The target is a GNAT family acetyltransferase from Holdemania.

Target sequence: MKTKFAETQADFFRIVRIRTEVFVIEQQVDLHIEQDQDDETALHWLVENEAGEAIACCRGLDFGEEIHIGRVAVLKPYRGQHIGALMMREIEKDPHLARYKKIVVHAQAQVEGFYASLGYTTVSEPFYEAGIRHVTMEKAL

Starting minibinder sequence: MLTMLDLAEVYLKVAPPFEAKDKKAFRKILRKAFKKAYKRAGLKDKKALNKLIKETEDQMGKIMDQ

Folding the sequences together gives this model.
Amino acid sequence: MKTKFAETQADFFRIVRIRTEVFVIEQQVDLHIEQDQDDETALHWLVENEAGEAIACCRGLDFGEEIHIGRVAVLKPYRGQHIGALMMREIEKDPHLARYKKIVVHAQAQVEGFYASLGYTTVSEPFYEAGIRHVTMEKAL
Amino acid sequence: MLTMLDLAEVYLKVAPPFEAKDKKAFRKILRKAFKKAYKRAGLKDKKALNKLIKETEDQMGKIMDQ
């Protein structure tokens, strides 16, 4: 498994496939809510398996001194294999994030423990986004 | 460049529940969708379009083989 910074239209198409499969088809999020204007200026990463297939992705939104990571998705056959953890650890070291002081995530409450195990700290009360309970978590870079 | 929404609309032409008869049919639909997206977006760089189609076909061909 290898994390790659996305740069080409083909990279973005592969990310779009993963996000569409996970959020639009599986979770039934409206396409125009899932695909927003922030995608055009965001940083994007994908994870490739050993065969070179893209199987996970995320994005980073620039908020000045902090980078907000979201749209974290892993294709269903690859879940439960710690791929999300691998991806997060690799992007934390990515030179594209060198200018930021911290990462911020809006974590679904059910995965708060996952981010905590990676060194993230909860810094908000619970809130709802798309009908799902979330917390804001952060980690210094 | 196409937007990620444009790319999502292309992918939806070949996404489940759609099921192509074979790889050739799949590639034809994908190529047509990319060409239509480029035209709709007013993009004229045919070299960039052909590169995107080829790279995407190669990647999607691997997925269809799995």

Nothing here was measured: all structures and effects on binding are computed predictions.

Problem. How does the starting binder respond to V10F and Y11I in its first helix?

Solution. The variant is a far poorer predicted binder and cannot be placed reliably. Binder Y11 lay against target F13, R17, T20 and E21, hydrogen bonding to E21, and V10 touched target F13. Isoleucine cannot make that bond, and the added phenylalanine may crowd the site.

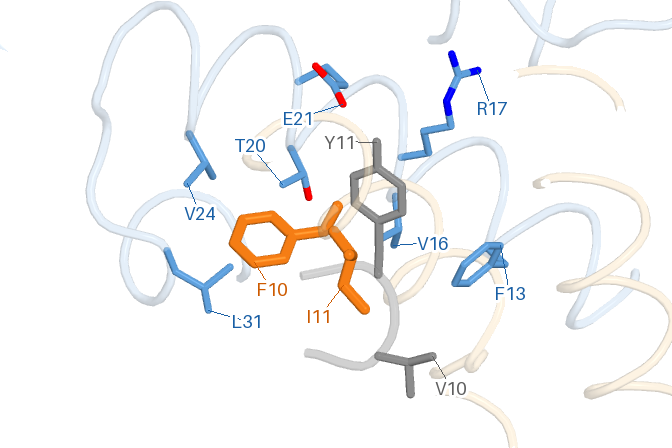
V10F and Y11I overlaid on the parent's pose near target F13 and E21, with old side chains gray, new ones orange and target residues blue. Throughout, dashed lines are the polar contacts of just the one model drawn; the text follows the consensus of the predictions, so the two can differ.

Problem. What do M4F in helix 1 and Q59Y in helix 3 do to the starting binder?

Solution. They are expected to enhance affinity, and this variant becomes the parent. Binder F4 keeps methionine's contacts with target F12, V16, D39, H44 and E40, though not I15. Binder Y59 still rests on target R14, and adds packing against E53 and a hydrogen bond to the A54 backbone. Either ring could be responsible.

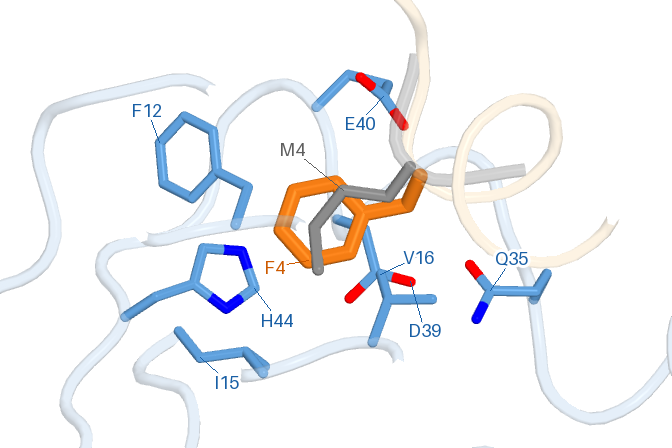
M4F among target F12, V16, D39 and H44.

Problem. What follows from L12R in helix 1 and F34W in helix 2?

Solution. Binding is predicted to weaken sharply. Binder L12 touched target T20 and L31, whereas arginine finds no lasting partner. Tryptophan stays against target F13, but binder L5, A8 and Y11 each lose some packing, suggesting that helix 1 sits less snugly.

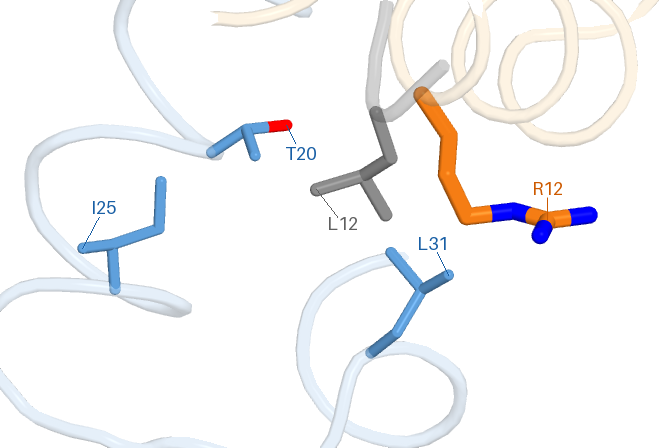
L12R beside target T20, I25 and L31.

Problem. How do F4K and Y59H compare with the parent's rings?

Solution. They are expected to hurt badly. Binder K4 trades packing on target H44 for a salt bridge with E40. Binder H59 keeps target R14 but loses E53 and the bond to A54. The new charge pair apparently cannot cover these losses.

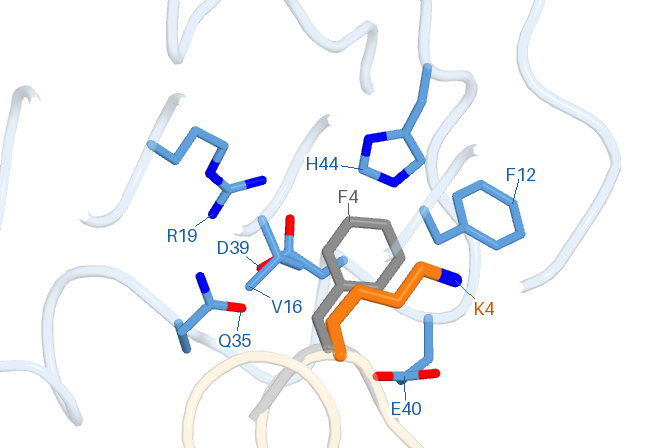
F4K near target F12, E40 and H44.

Problem. What happens with the loop mutations L2H and A15K?

Solution. Predicted affinity falls steeply, and no dependable binding mode emerges. Binder L2 bonded to target Q9 through its backbone, and A15 only grazed target E21 and I25, so the old contacts do not explain the result.

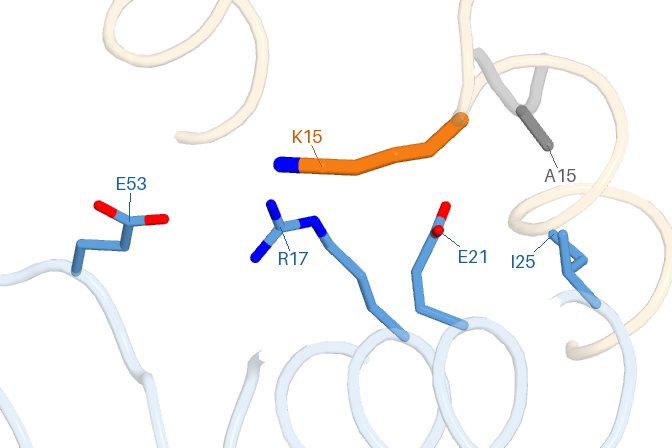
A15K overlaid on the parent's pose near target E21 and I25.

Problem. How does the binder fare with L7W in helix 1 and M60D in helix 3?

Solution. It is a much poorer predicted binder, with an uncertain placement. Binder L7 nestled among target F12, F13 and V16, while M60 met target F13 and R17. Tryptophan may be too bulky here, and aspartate may be costly to bury beside an aromatic ring.

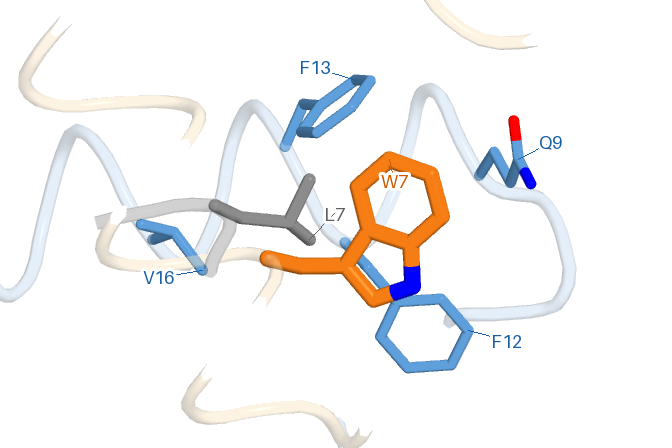
L7W with target F12, F13 and V16.

Problem. What is the effect of E55L and Y59E, both in helix 3?

Solution. The pair is expected to reduce affinity greatly. Binder L55 keeps the contact with target A10. Binder E59 forms a salt bridge with target R14 and still bonds to A54, but leaves E53, and binder M60 and I63 also lose packing. Charge pairing may be a poor substitute for tyrosine's broad surface.

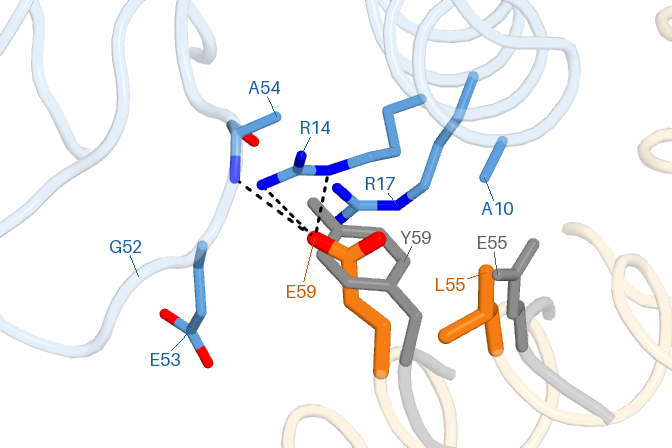
E55L and Y59E near target A10, R14, E53 and A54.

Problem. What comes of A15R, in the loop after helix 1, and Q66R, at the C terminus?

Solution. They are predicted to strengthen binding, and both join F4 and Y59 in the parent. The old side chains only brushed the target. Now binder R15 forms a salt bridge with target E21 and leans on I25, while binder R66 pairs with target E53, despite the like charge of R17 nearby. Arginine's reach toward these acids plausibly explains the joint gain.

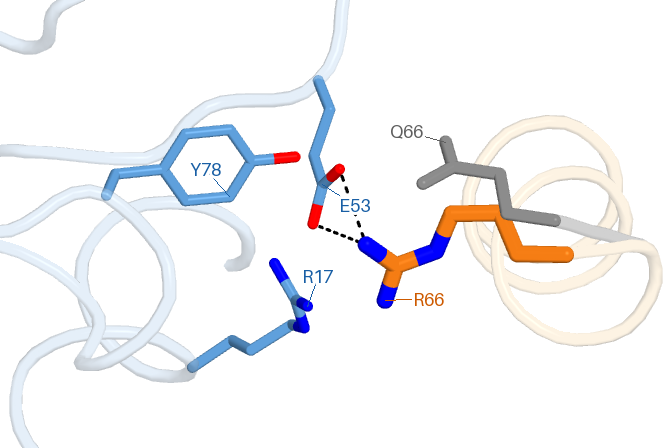
Q66R beside target R17, E53 and Y78.

Problem. How does this parent take the loop mutations L2Y and R15S?

Solution. A large loss of affinity is expected, and the binder has no trustworthy position. Serine is too short to replace binder R15 against target I25 and has no charge to offer E21. The role of L2Y is unclear, since the old bond to target Q9 used the backbone.

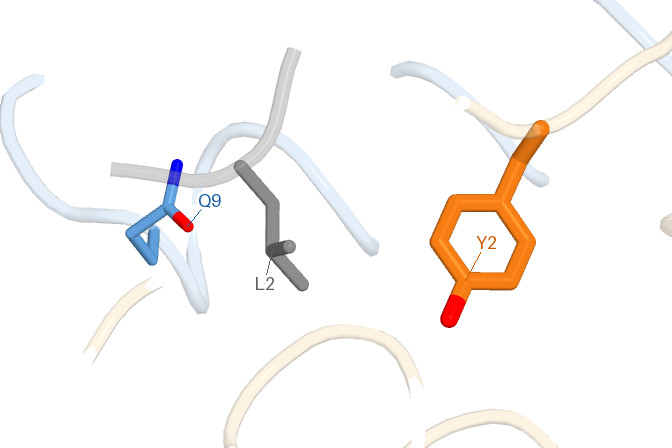
L2Y overlaid on the parent's pose near target Q9.

Problem. What about P16H in the loop after helix 1, with T56R in helix 3?

Solution. This is a far poorer predicted binder. Binder position 16 has no stable target contact in either form. Binder R56 keeps threonine's contact with target F13 but presses against the positive R14, and neighbouring helix 3 residues lose packing. Repulsion is a likely contributor.

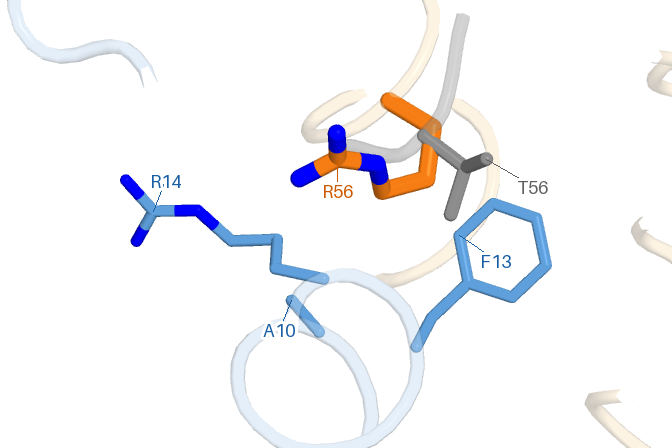
T56R near target A10, F13 and R14.

Problem. What results from M1Q at the N terminus together with F4R?

Solution. Predicted affinity is about unchanged, so the parent stays. Binder Q1 keeps target Q9 but loses F12. Binder R4 gives up target V16 and H44, keeps F12 and D39, and gains a salt bridge with E40, which may compensate. Positive charge at this position therefore seems insufficient to explain the earlier F4K and Y59H result.

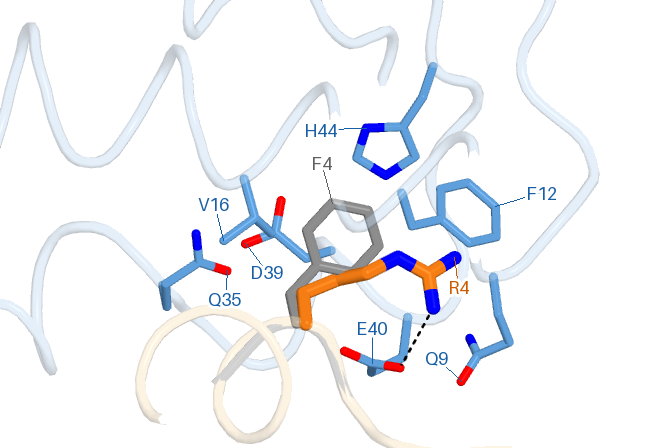
F4R among target F12, D39 and E40.

Problem. How do L7F and R66A affect binding?

Solution. They are predicted to weaken it greatly. Binder F7 retains leucine's partners and adds target Q9, but alanine abandons the salt bridge to target E53. The lost bridge, crowding by the larger ring, or both could outweigh the added contact.

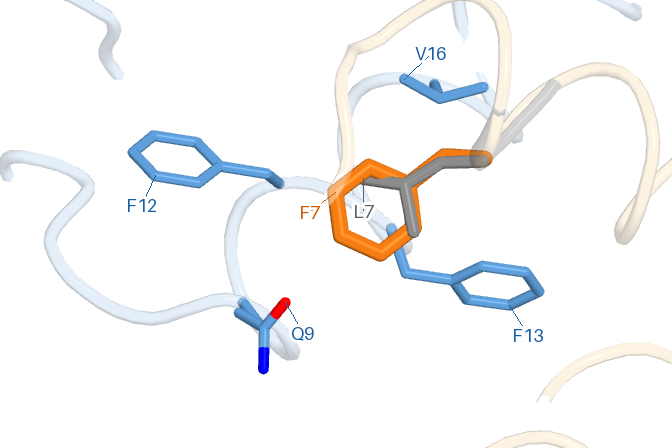
L7F with target Q9, F12, F13 and V16.

Problem. What do L5D in helix 1 and R15F change?

Solution. Affinity is expected to drop substantially. Binder L5 sat against target L31, H32 and Q35, whereas aspartate scarcely reaches Q35. Binder F15 touches target E21 and I25 but cannot form a salt bridge. The binder shifts, perhaps because both ends of helix 1 lose their grip.

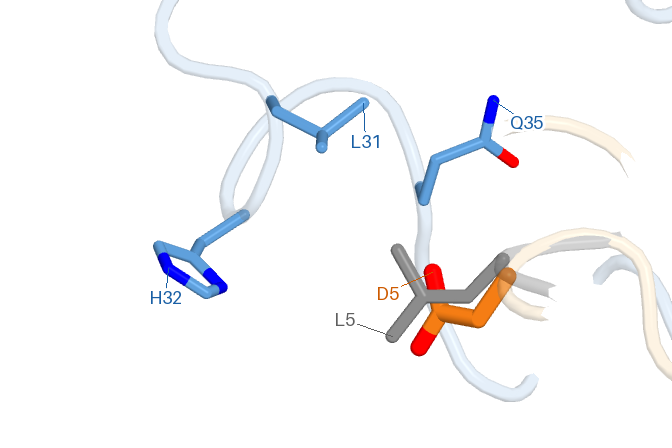
L5D beside target L31, H32 and Q35.

Problem. Where do L52H and M60I, both in helix 3, leave the design?

Solution. They leave it a much poorer predicted binder. Binder H52 keeps target Q9 but loses A10, while binder I60 still meets target F13. Binder K62 gains a hydrogen bond to the target A51 backbone, yet binder F34, E55 and Y59 lose contacts, suggesting a less favorable fit overall.

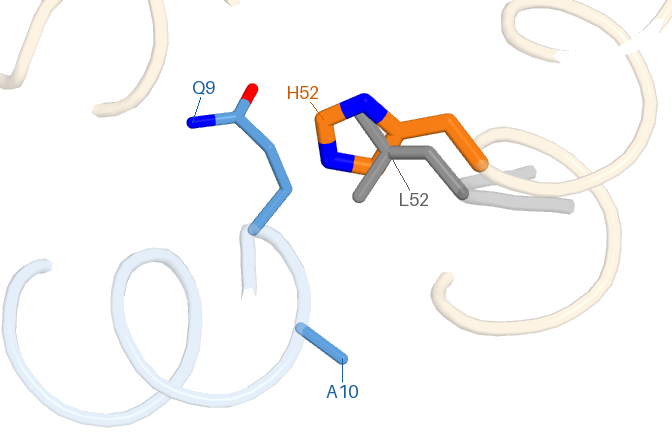
L52H next to target Q9 and A10.

Problem. What happens when Y59L is combined with R66Q?

Solution. The mutations are expected to reduce affinity. Binder L59 still lies on target R14 but lacks the hydroxyl to bond with R17 and A54. Binder Q66 holds target E53 by a hydrogen bond in place of the salt bridge. Weaker polar interactions at either site could account for the decline.

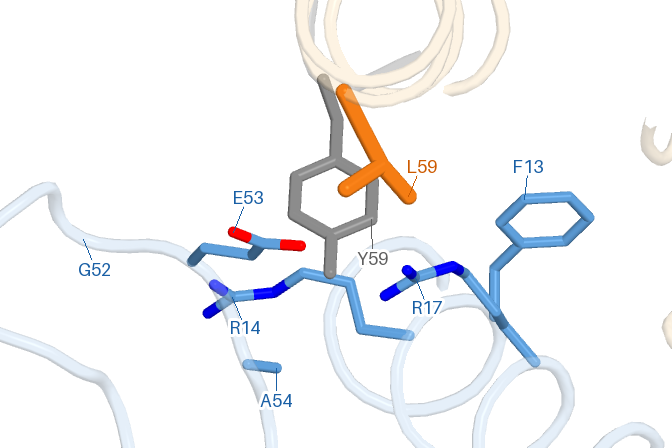
Y59L near target R14, R17 and A54.

Problem. How does the design respond to L7V and V10S in helix 1?

Solution. Predicted binding is far weaker. The binder adopts a different pose, with V7 against target F5 instead of F12, F13 and V16. Binder S10 has no lasting contact where valine skimmed target F13. The smaller side chains may supply too little hydrophobic surface to hold the original site.

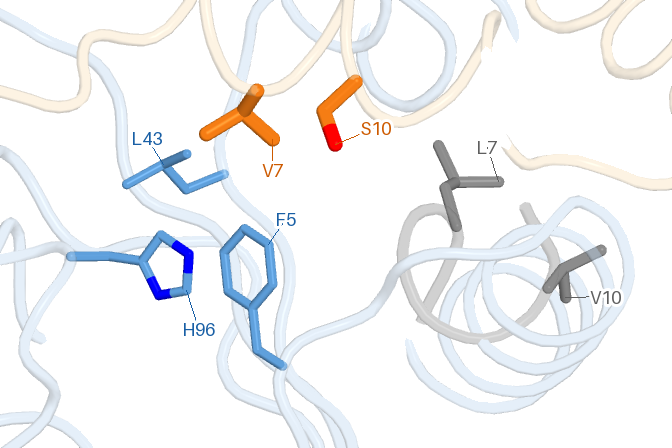
L7V and V10S near target F5, L43 and H96, with the parent overlaid on the variant's pose.

Problem. What is the outcome of L7S with Y59E?

Solution. The pair is expected to hurt severely, and no reliable arrangement is found. Serine probably leaves target F12, F13 and V16 poorly covered, while glutamate removes the tyrosine that engaged target R14, R17 and A54.

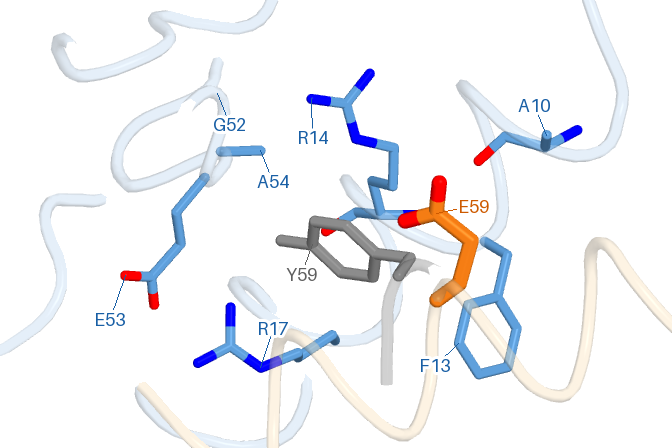
Y59E overlaid on the parent's pose near target R14, R17 and A54.

Problem. How does a variant carrying L2A and L52Q compare?

Solution. It is a far poorer predicted binder. Binder A2 loses the backbone bond to target Q9. Binder Q52 gains a hydrogen bond to that residue but leaves target A10, as histidine did. Leucine may suit that small nonpolar surface better, though neither mutation is tested alone.

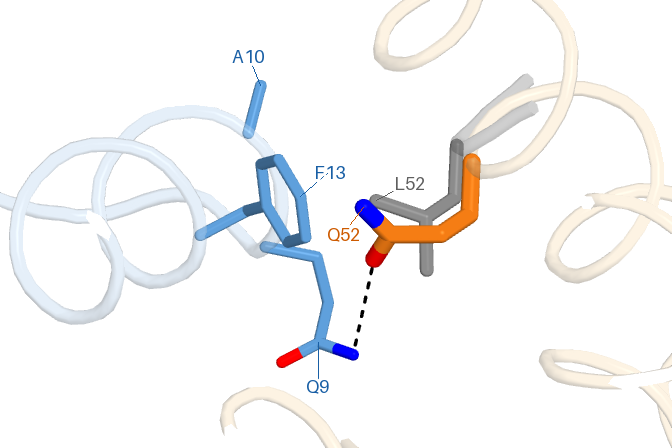
L52Q near target Q9, A10 and F13.

Problem. What do F4Y and Y11K do in helix 1?

Solution. They are predicted to weaken binding drastically. The binder docks differently, with Y4 keeping only target H44 and K11 finding no consistent partner. Losing the ring that spanned target F13, R17, T20 and E21 is a plausible cause, although the new hydroxyl at binder position 4 may contribute.

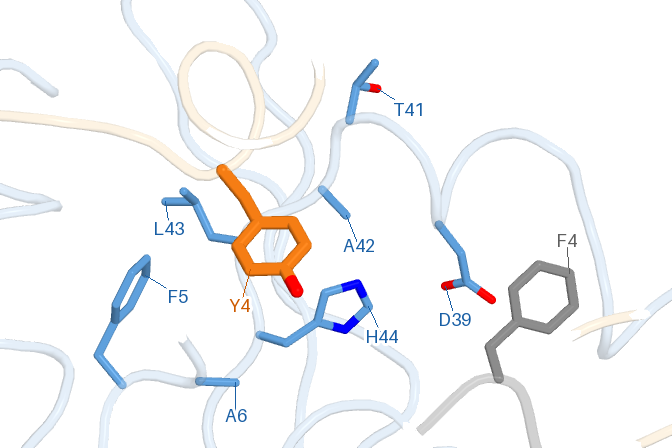
F4Y near target F5, D39 and H44, with the parent overlaid on the variant's pose.

The best design carries M4F, A15R, Q59Y and Q66R. It is a far better predicted binder than the start, with a confidently modelled interface.

Final sequence: MLTFLDLAEVYLKVRPPFEAKDKKAFRKILRKAFKKAYKRAGLKDKKALNKLIKETEDYMGKIMDR

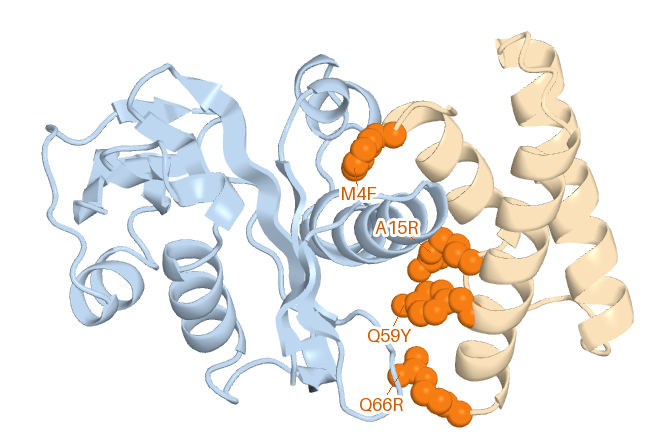
The final complex, with the target pale blue, the binder pale orange and the side chains from M4F, A15R, Q59Y and Q66R as orange spheres.

The predictions favor a binder that covers target F12, F13 and V16 with well-fitted hydrophobic side chains: leucine at binder position 7 and phenylalanine at 4, where arginine also appears tolerable. They favor leucines at binder positions 5, 12 and 52, against target L31, T20 and A10 respectively. Tyrosines at binder positions 11 and 59 combine packing with hydrogen bonds, and arginines at 15 and 66 reach target E21 and E53.

Because mutations came in pairs, the preference at any single position is an inference. With that caution, the predictions argue against replacing binder L2, Y11 or Y59, resizing L7, making the packing leucines polar, or placing a positive charge at binder position 56 beside target R14. They favor salt bridges most when these add to the existing packing and do not replace it.